The target is a CSD domain-containing protein from Micrococcales.

Target sequence: MSASDKPPAADLATITTWLPEESHGVATTDTDRHEVWIFFPMLRGGLRTDQLYVGKRVHLTYEPTPDQDGYKWIGIEVTPLPR

Starting binder sequence: MPSSYSERIIERILEEFRELAAEVSEEELEIIISFLKKRGLSEEMLKEYVKILKEIWNEARASQ

A model of the two together, with the target as the first chain:
């Protein structure tokens, strides 16, 4: 009797908040404009924290979360786009 | 129902942390701890995960 509903999602996204001393922030997705909480263990594909800033474009996988600093979405993997 | 969900994301974060622990600052470690506090874990489970995190971190820094 459990409802396991965790549809993984993938999209292009833009970093809309980044706190470099704490290495966390928010990416906003292109398709549905979801605000997704992200932090440094999610960075993959050679992406480093010093490469993130407001306005940076990334590829993002993400899923629902109960609560993370008021956000309903949490990142899974954040990867760079090709140049 | 939510505890297995929370454990999956925590275990994934710990797996990633093992790969990058030597480069994690004290400030970044505190952010991971804050993340763990928000997962709805029992106090005992939270203490266990924090202990594991700190052991990985200390070991990684000592093996310079």
């Amino acid at each position: 009797m459990s409802a396991s509903d965790k549809p993984p999602a993938a999209d292009l996204a833009t970093i809309t908040t980044w706190l470099p001393e704490e290495s966390h922030g928010v990416a906003t997705t292109d398709t549905d404009r979801h605000e997704v909480w992200i932090f440094f263990p999610m960075l993959r594909g050679g992406l480093r924290t010093d490469q993130l800033y407001v306005g940076k474009r990334v590829h993002l996988t993400y899923e629902p979360t109960p609560d993370q600093d008021g956000y309903k979405w949490i990142g899974i993997e954040v990867t760079p786009l090709p140049r | 129902m939510p505890s297995s969900y929370s454990e999956r994301i925590i275990e994934r974060i710990l797996e990633e942390f093992r790969e990058l622990a030597a480069e994690v600052s004290e400030e970044e470690l505190e952010i991971i701890i804050s993340f763990l506090k928000k997962r709805g874990l029992s106090e005992e489970m939270l203490k266990e995960y924090v202990k594991i995190l700190k052991e990985i971190w200390n070991e990684a820094r000592a093996s310079q």

Every structure and every effect on binding described here comes from computation, not from an experiment.

Problem: For the I31Y+F35L mutant of the starting binder, which way does predicted binding move?

Solution: Sharply downward, and the starting design stays as the reference. Both residues lie on the binder's second helix, where I31 touches target E22, H24 and F39, and F35 touches target W37, F39 and I74. The mutant cannot be placed reliably on the target. Crowding at 31 or the loss of a ring at 35 could be responsible.

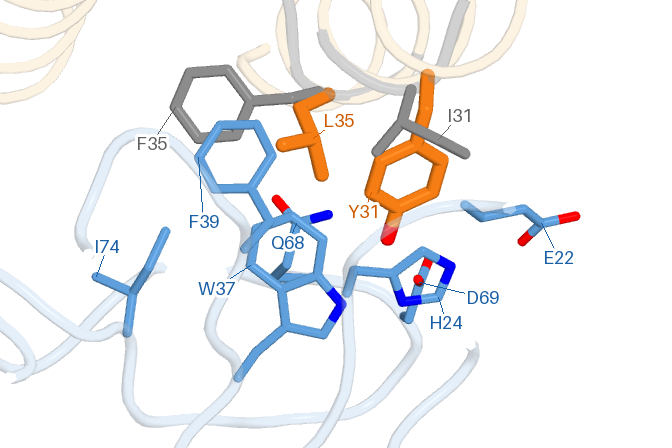
I31Y+F35L laid onto the reference pose near target E22, H24, W37 and F39, with old side chains gray, new ones orange and target residues blue. These views use one predicted model apiece and draw its polar contacts as dashes; the description keeps to bonds found in a majority of the models.

Problem: Could you say whether R8Q+E28D is predicted to favour binding?

Solution: It is strongly unfavourable, and no dependable binding mode emerges. Binder R8, on the first helix, has no lasting contact with the target, whereas E28, on the second, hydrogen-bonds to target S23 and rests against F40. Aspartate keeps the charge but may lack the reach, although an effect of R8Q cannot be excluded.

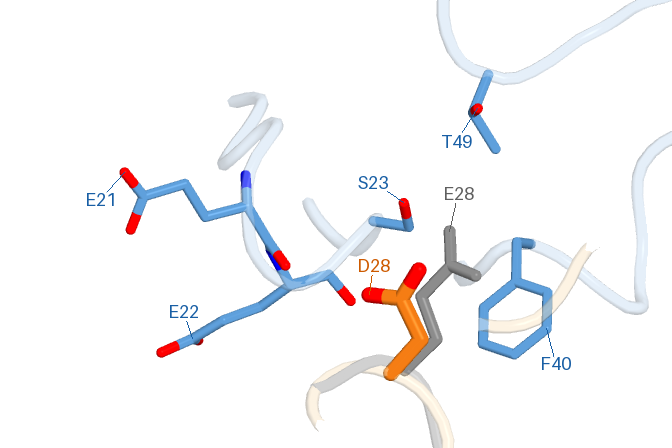
E28D laid onto the reference pose near target E22, S23 and F40.

Problem: True or false: I13V+I31Y is expected to cost the binder some of its binding.

Solution: True, predicted binding is lost, and the mutant's position on the target is uncertain. Binder I13 reaches from the first helix to target F39 and P41, so the smaller valine may leave a gap. I31Y has now appeared in two weaker mutants, but always with another substitution, so its share is unknown.

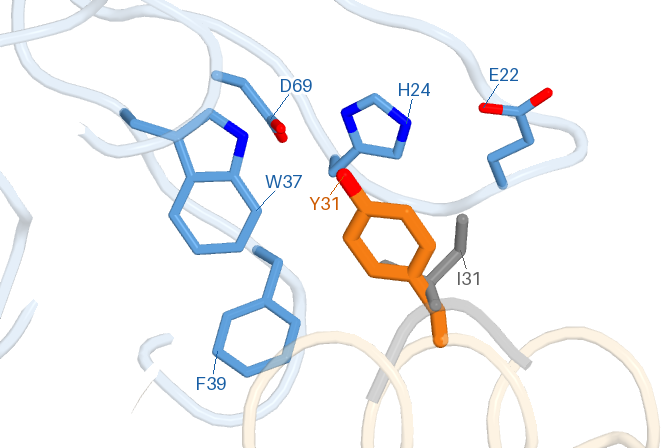
I31Y near target E22, H24 and F39.

Problem: Does I32F weaken modelled binding?

Solution: No, it strengthens it greatly, and this mutant becomes the reference. On the second helix, I32 touches target F39 and F40, and phenylalanine keeps these while extending to P41. A broad ring plausibly fills this aromatic and proline surface better.

The first helix's contacts change too. Binder F17 now meets target F40, R12 hydrogen-bonds to the backbone of target G75, and E16 trades its salt bridge with target R44 for a backbone hydrogen bond. Binder Y5 loses target E63, and E28 loses its hydrogen bond to target S23, which suggests that bond is dispensable.

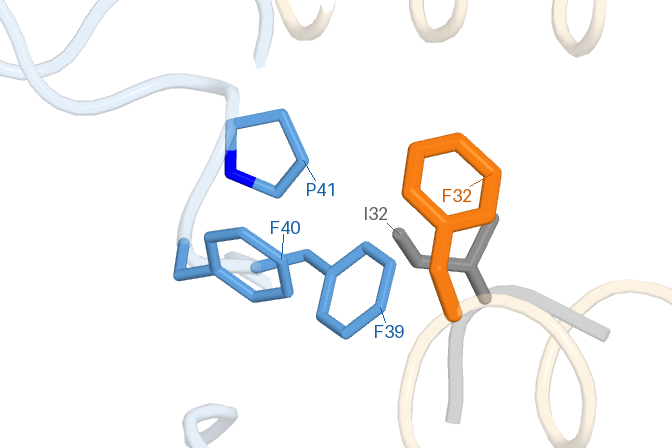
I32F beside target F39, F40 and P41.

Problem: Any predicted binding penalty from F17L?

Solution: Yes, a clear one. Binder F17, on the first helix, lies against target F40 and P41, while leucine makes no persistent contact. Binder I9 also loses touch with target I74. Being hydrophobic is apparently not enough here, and the ring's reach seems to matter.

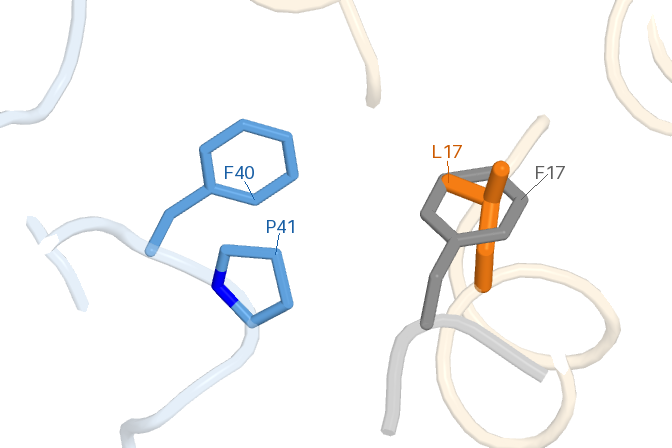
F17L beside target F40 and P41.

Problem: For the R12A+R39V mutant, indicate the direction of any change in computed binding.

Solution: Steeply downward, with no trustworthy placement. In the reference, binder R12 forms a salt bridge with target E63, hydrogen-bonds to the G75 backbone and leans on I76. Binder R39, on the second helix, hydrogen-bonds to target Q68. Small nonpolar side chains give up both reach and polar bonding, and this mutant cannot tell us which loss matters.

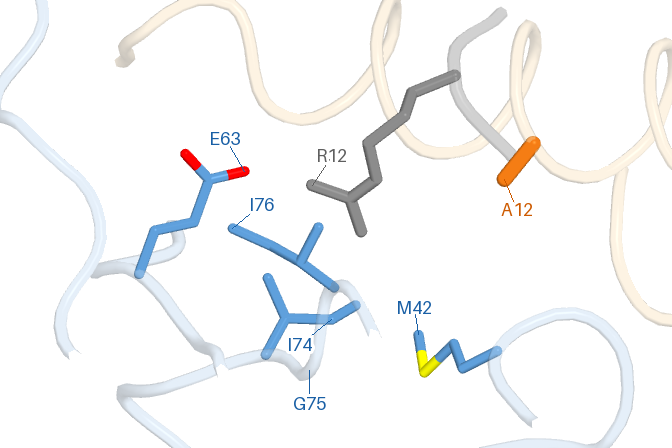
R12A near target E63, G75 and I76.

Problem: Is F35L on its own a favourable change for predicted binding?

Solution: No, it is very unfavourable, and the model finds no convincing way to seat the binder. Binder F35 sits against target W37 and F39. Since this is the only substitution, the likely lesson is that these aromatic residues need a broad, flat partner that leucine cannot supply.

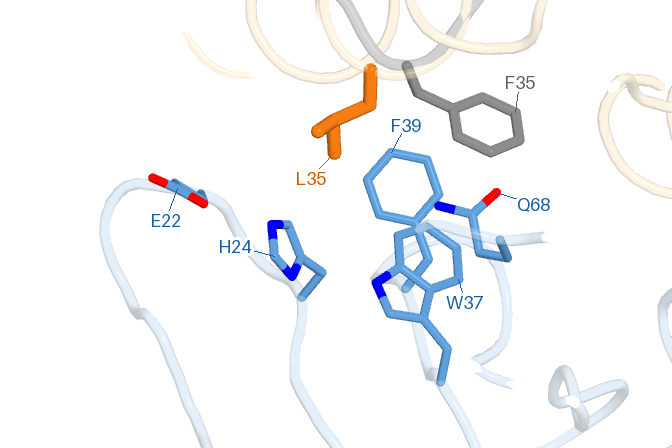
F35L laid onto the reference pose near target W37 and F39.

Problem: True or false: Y5G+F17G+E19D+E28W would reduce predicted binding.

Solution: True, and heavily, leaving the complex ill-defined. Binder Y5 hydrogen-bonds to the backbone of target P64 and touches T65 and P66. Binder F17 and E28 both meet target F40, and E19 pairs with target R44. The glycines remove aromatic rings and may loosen the first helix, while aspartate shortens one side chain and tryptophan enlarges another. No single cause can be picked out.

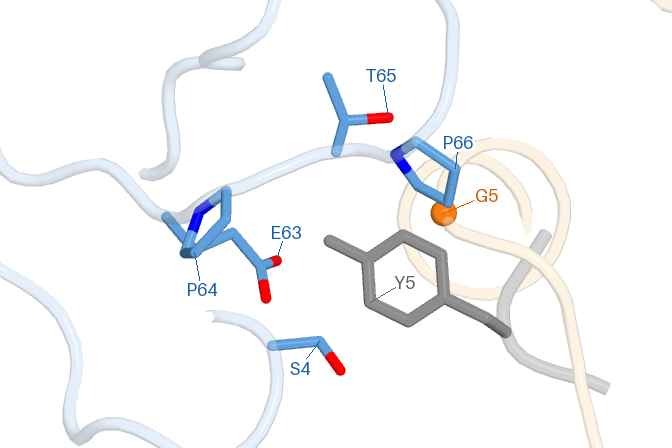
Y5G laid onto the reference pose near target P64, T65 and P66.

Problem: Is E16D expected to weaken binding?

Solution: Yes, it is. From the first helix, binder E16 runs along target P41, M42 and R44, with a backbone hydrogen bond to R44. Aspartate keeps P41 and gains a salt bridge to R44 but gives up the rest, and binder I31 loses target F39. The new charge pair does not appear to repay the loss of side-chain length.

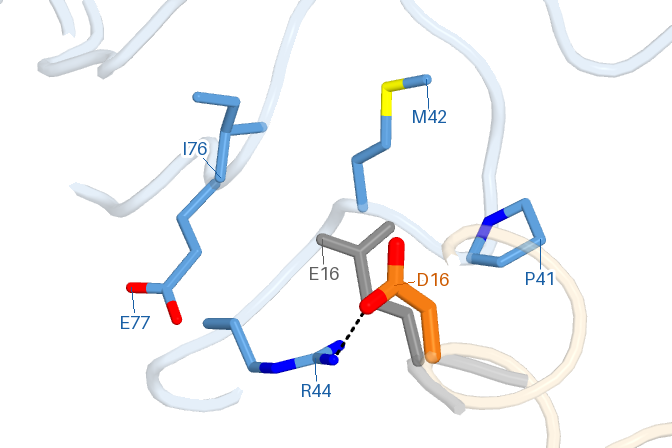
E16D near target P41, M42 and R44.

Problem: Does the model attach any binding penalty to I9T+E16D+L20K+F35E?

Solution: Yes, a large one, and it settles on no reliable pose. In the reference, binder I9 touches target I74, L20 covers target F40 and P41, and F35 covers target W37 and F39. All three become polar or charged, which probably suits these nonpolar surfaces poorly. E16D is already unfavourable alone, so the blame cannot be apportioned.

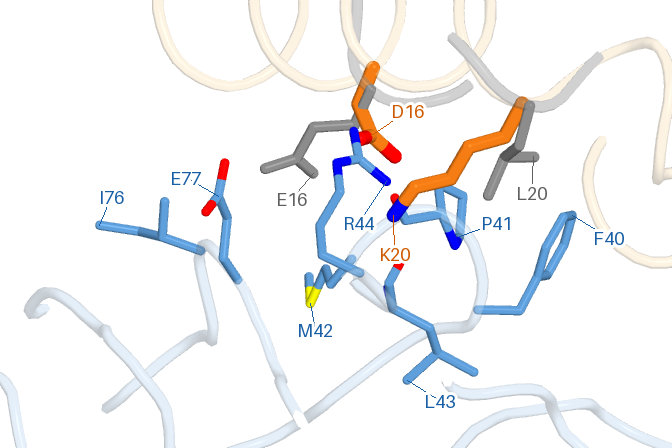
E16D+L20K laid onto the reference pose near target F40, P41, M42 and R44.

Problem: For the E16Q mutant, which way does modelled binding shift?

Solution: There is no appreciable shift, and the reference keeps E16. Glutamine preserves the contacts with target P41, M42 and R44, including the backbone hydrogen bond, and adds a hydrogen bond to the backbone of target I76. Taken with E16D, this suggests that length matters more than negative charge at position 16.

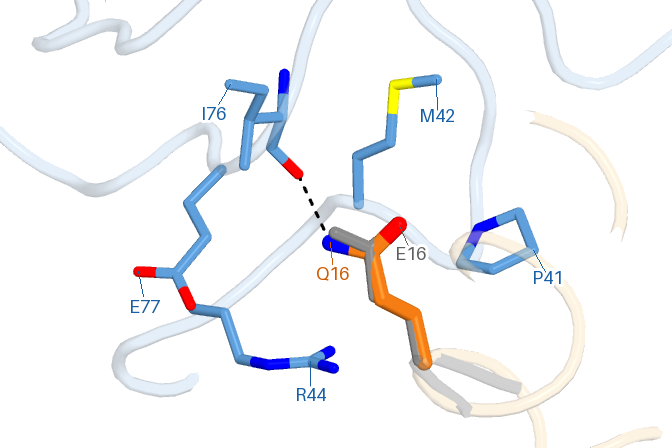
E16Q near target P41, M42, R44 and I76.

Problem: Would you expect E16M+E19R+L20D+E27R to favour binding?

Solution: The prediction is unfavourable. Binder M16 still touches target P41 and M42 and reaches E77, but leaves R44. Binder R19 pairs with target E77, yet brings a positive charge close to R44, where E19 had a salt bridge. Binder D20 bridges to target R44 but abandons F40 and P41. On the second helix, R27 hydrogen-bonds to the backbone of target P20, where E27 had no regular partner. The new polar contacts may fail to offset the repulsion and the lost nonpolar cover.

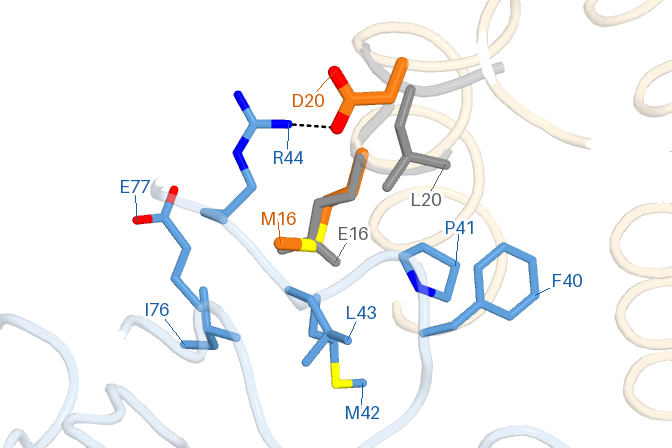
E16M+L20D near target F40, P41, M42, R44 and E77.

Problem: True or false: I13L+F35Y would cost the binder some predicted binding.

Solution: False, it gains, and both substitutions enter the reference. Binder I13 touches target P41 and M42, and leucine, branched farther from the backbone, also reaches F39. Tyrosine at 35 keeps an aromatic ring against target W37 and F39, unlike the leucine and glutamate tried earlier. Elsewhere, binder Y5 gains a hydrogen bond to target T65 and I31 meets target E21, while binder R39 loses its bond to target Q68. Either substitution, or both, could account for the gain.

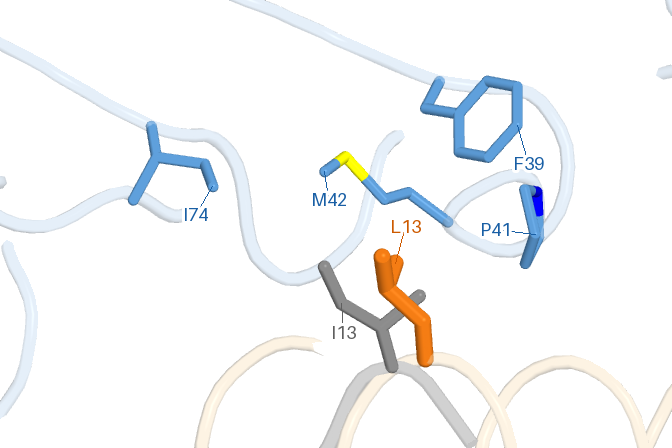
I13L near target F39, P41 and M42.

Problem: Does F17G weaken computed binding?

Solution: Yes, severely, and the binder has no well-defined place on the target. Binder F17 rests on target F40 in the current reference. Glycine removes that side chain and is also a poor helix former. Along with F17L, this points to a need for a large ring here.

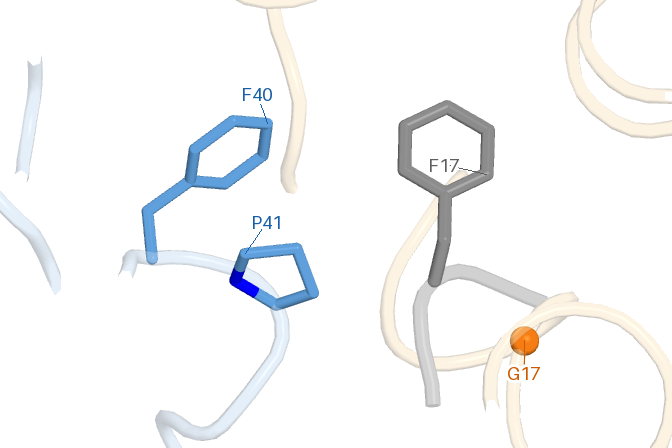
F17G laid onto the reference pose near target F40 and P41.

Problem: Is any binding penalty predicted for S6K+E16Q?

Solution: None, and no bonus either, so the reference stands. Position 6, early in the first helix, makes no sustained target contact as serine or lysine. Binder Q16 keeps target P41 and the backbone hydrogen bond with R44, and again bonds to the I76 backbone. It has less contact with target M42 and R44, and binder R12 slips off I76. These gains and losses may roughly cancel.

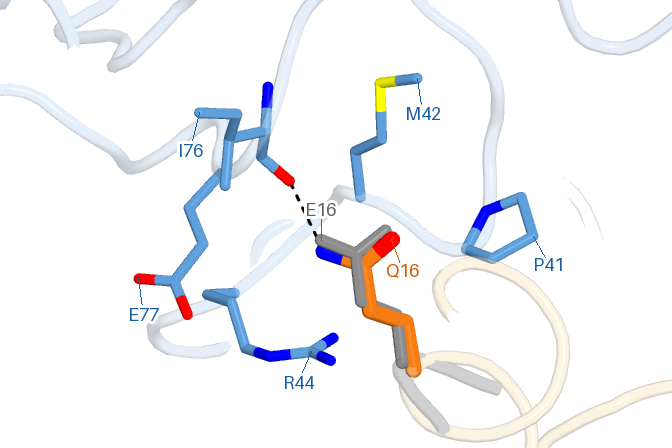
E16Q near target P41, M42, R44 and I76.

Problem: For the S6K+R12F+E19A+L20I mutant, indicate the direction of any change in predicted binding.

Solution: Upward, and all four substitutions are kept. Binder F12 gives up arginine's polar bonds to target E63 and G75 and lies against I74 and I76, so a large hydrophobic side chain seems a workable alternative. Binder I20 retains target F40 and P41 and adds R44, which A19 only grazes where E19 rested against it. Binder K6 still has no regular partner.

Meanwhile, binder L13 reaches target W37, and E16 regains its salt bridge with target R44 and touches I76. Binder Y5 loses target T65, and I9 loses target I74. Better nonpolar coverage is a plausible explanation, but no one substitution can be credited.

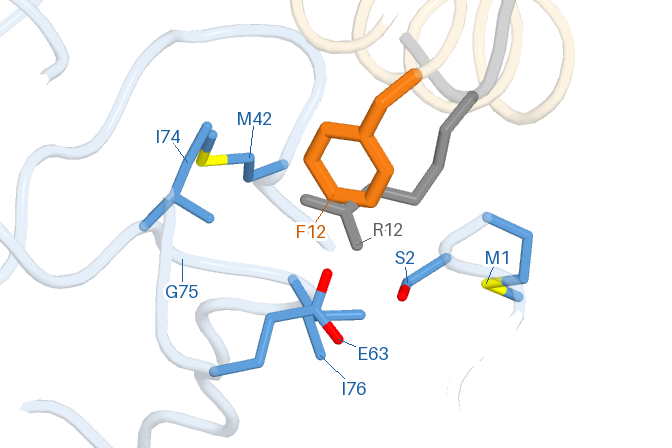
R12F near target E63, I74, G75 and I76.

This reference is the best design overall, carrying S6K+R12F+I13L+E19A+L20I+I32F+F35Y. It has a confidently modelled interface and is predicted to bind far better than the starting design.

Final binder sequence: MPSSYKERIIEFLLEEFRAIAAEVSEEELEIFISYLKKRGLSEEMLKEYVKILKEIWNEARASQ

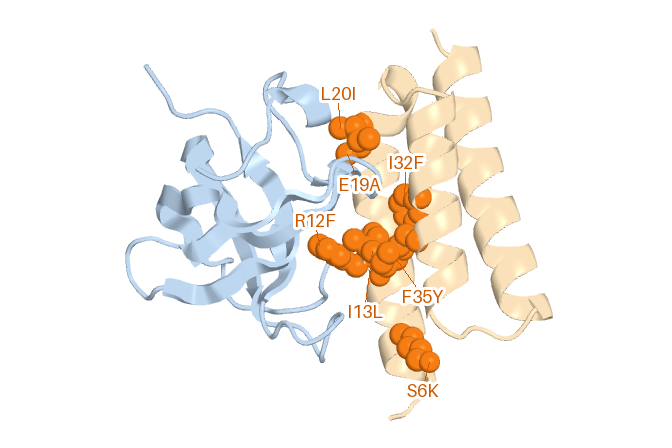
The whole final complex, with the target pale blue, the binder pale orange and the side chains that differ from the start as orange spheres.

The predictions favour a binder that covers target W37, F39, F40 and P41 with large nonpolar side chains from both helices. The firmest evidence is for aromatic rings at three binder positions: phenylalanine at 17 and 32 against target F40 and P41, and phenylalanine or tyrosine at 35 against target W37 and F39. Binder L13, I20 and I31 fill in around them and F12 covers target I74 and I76, though none of these is tested alone.

At the edge, the predictions favour a side chain of glutamate or glutamine length at binder position 16, beside target P41 and R44. In the final model, binder Y35 also hydrogen-bonds to target Q68, and binder K38 and R39 pair with target E22 and D69, but the separate worth of these contacts is unknown.

The changes to avoid are shrinking the rings at 17 or 35 and shortening residue 16. Charged residues at 20 or 35 also look unpromising, though they appear only in combined mutants. On this target, an added salt bridge or hydrogen bond seems a poor exchange for close nonpolar contact.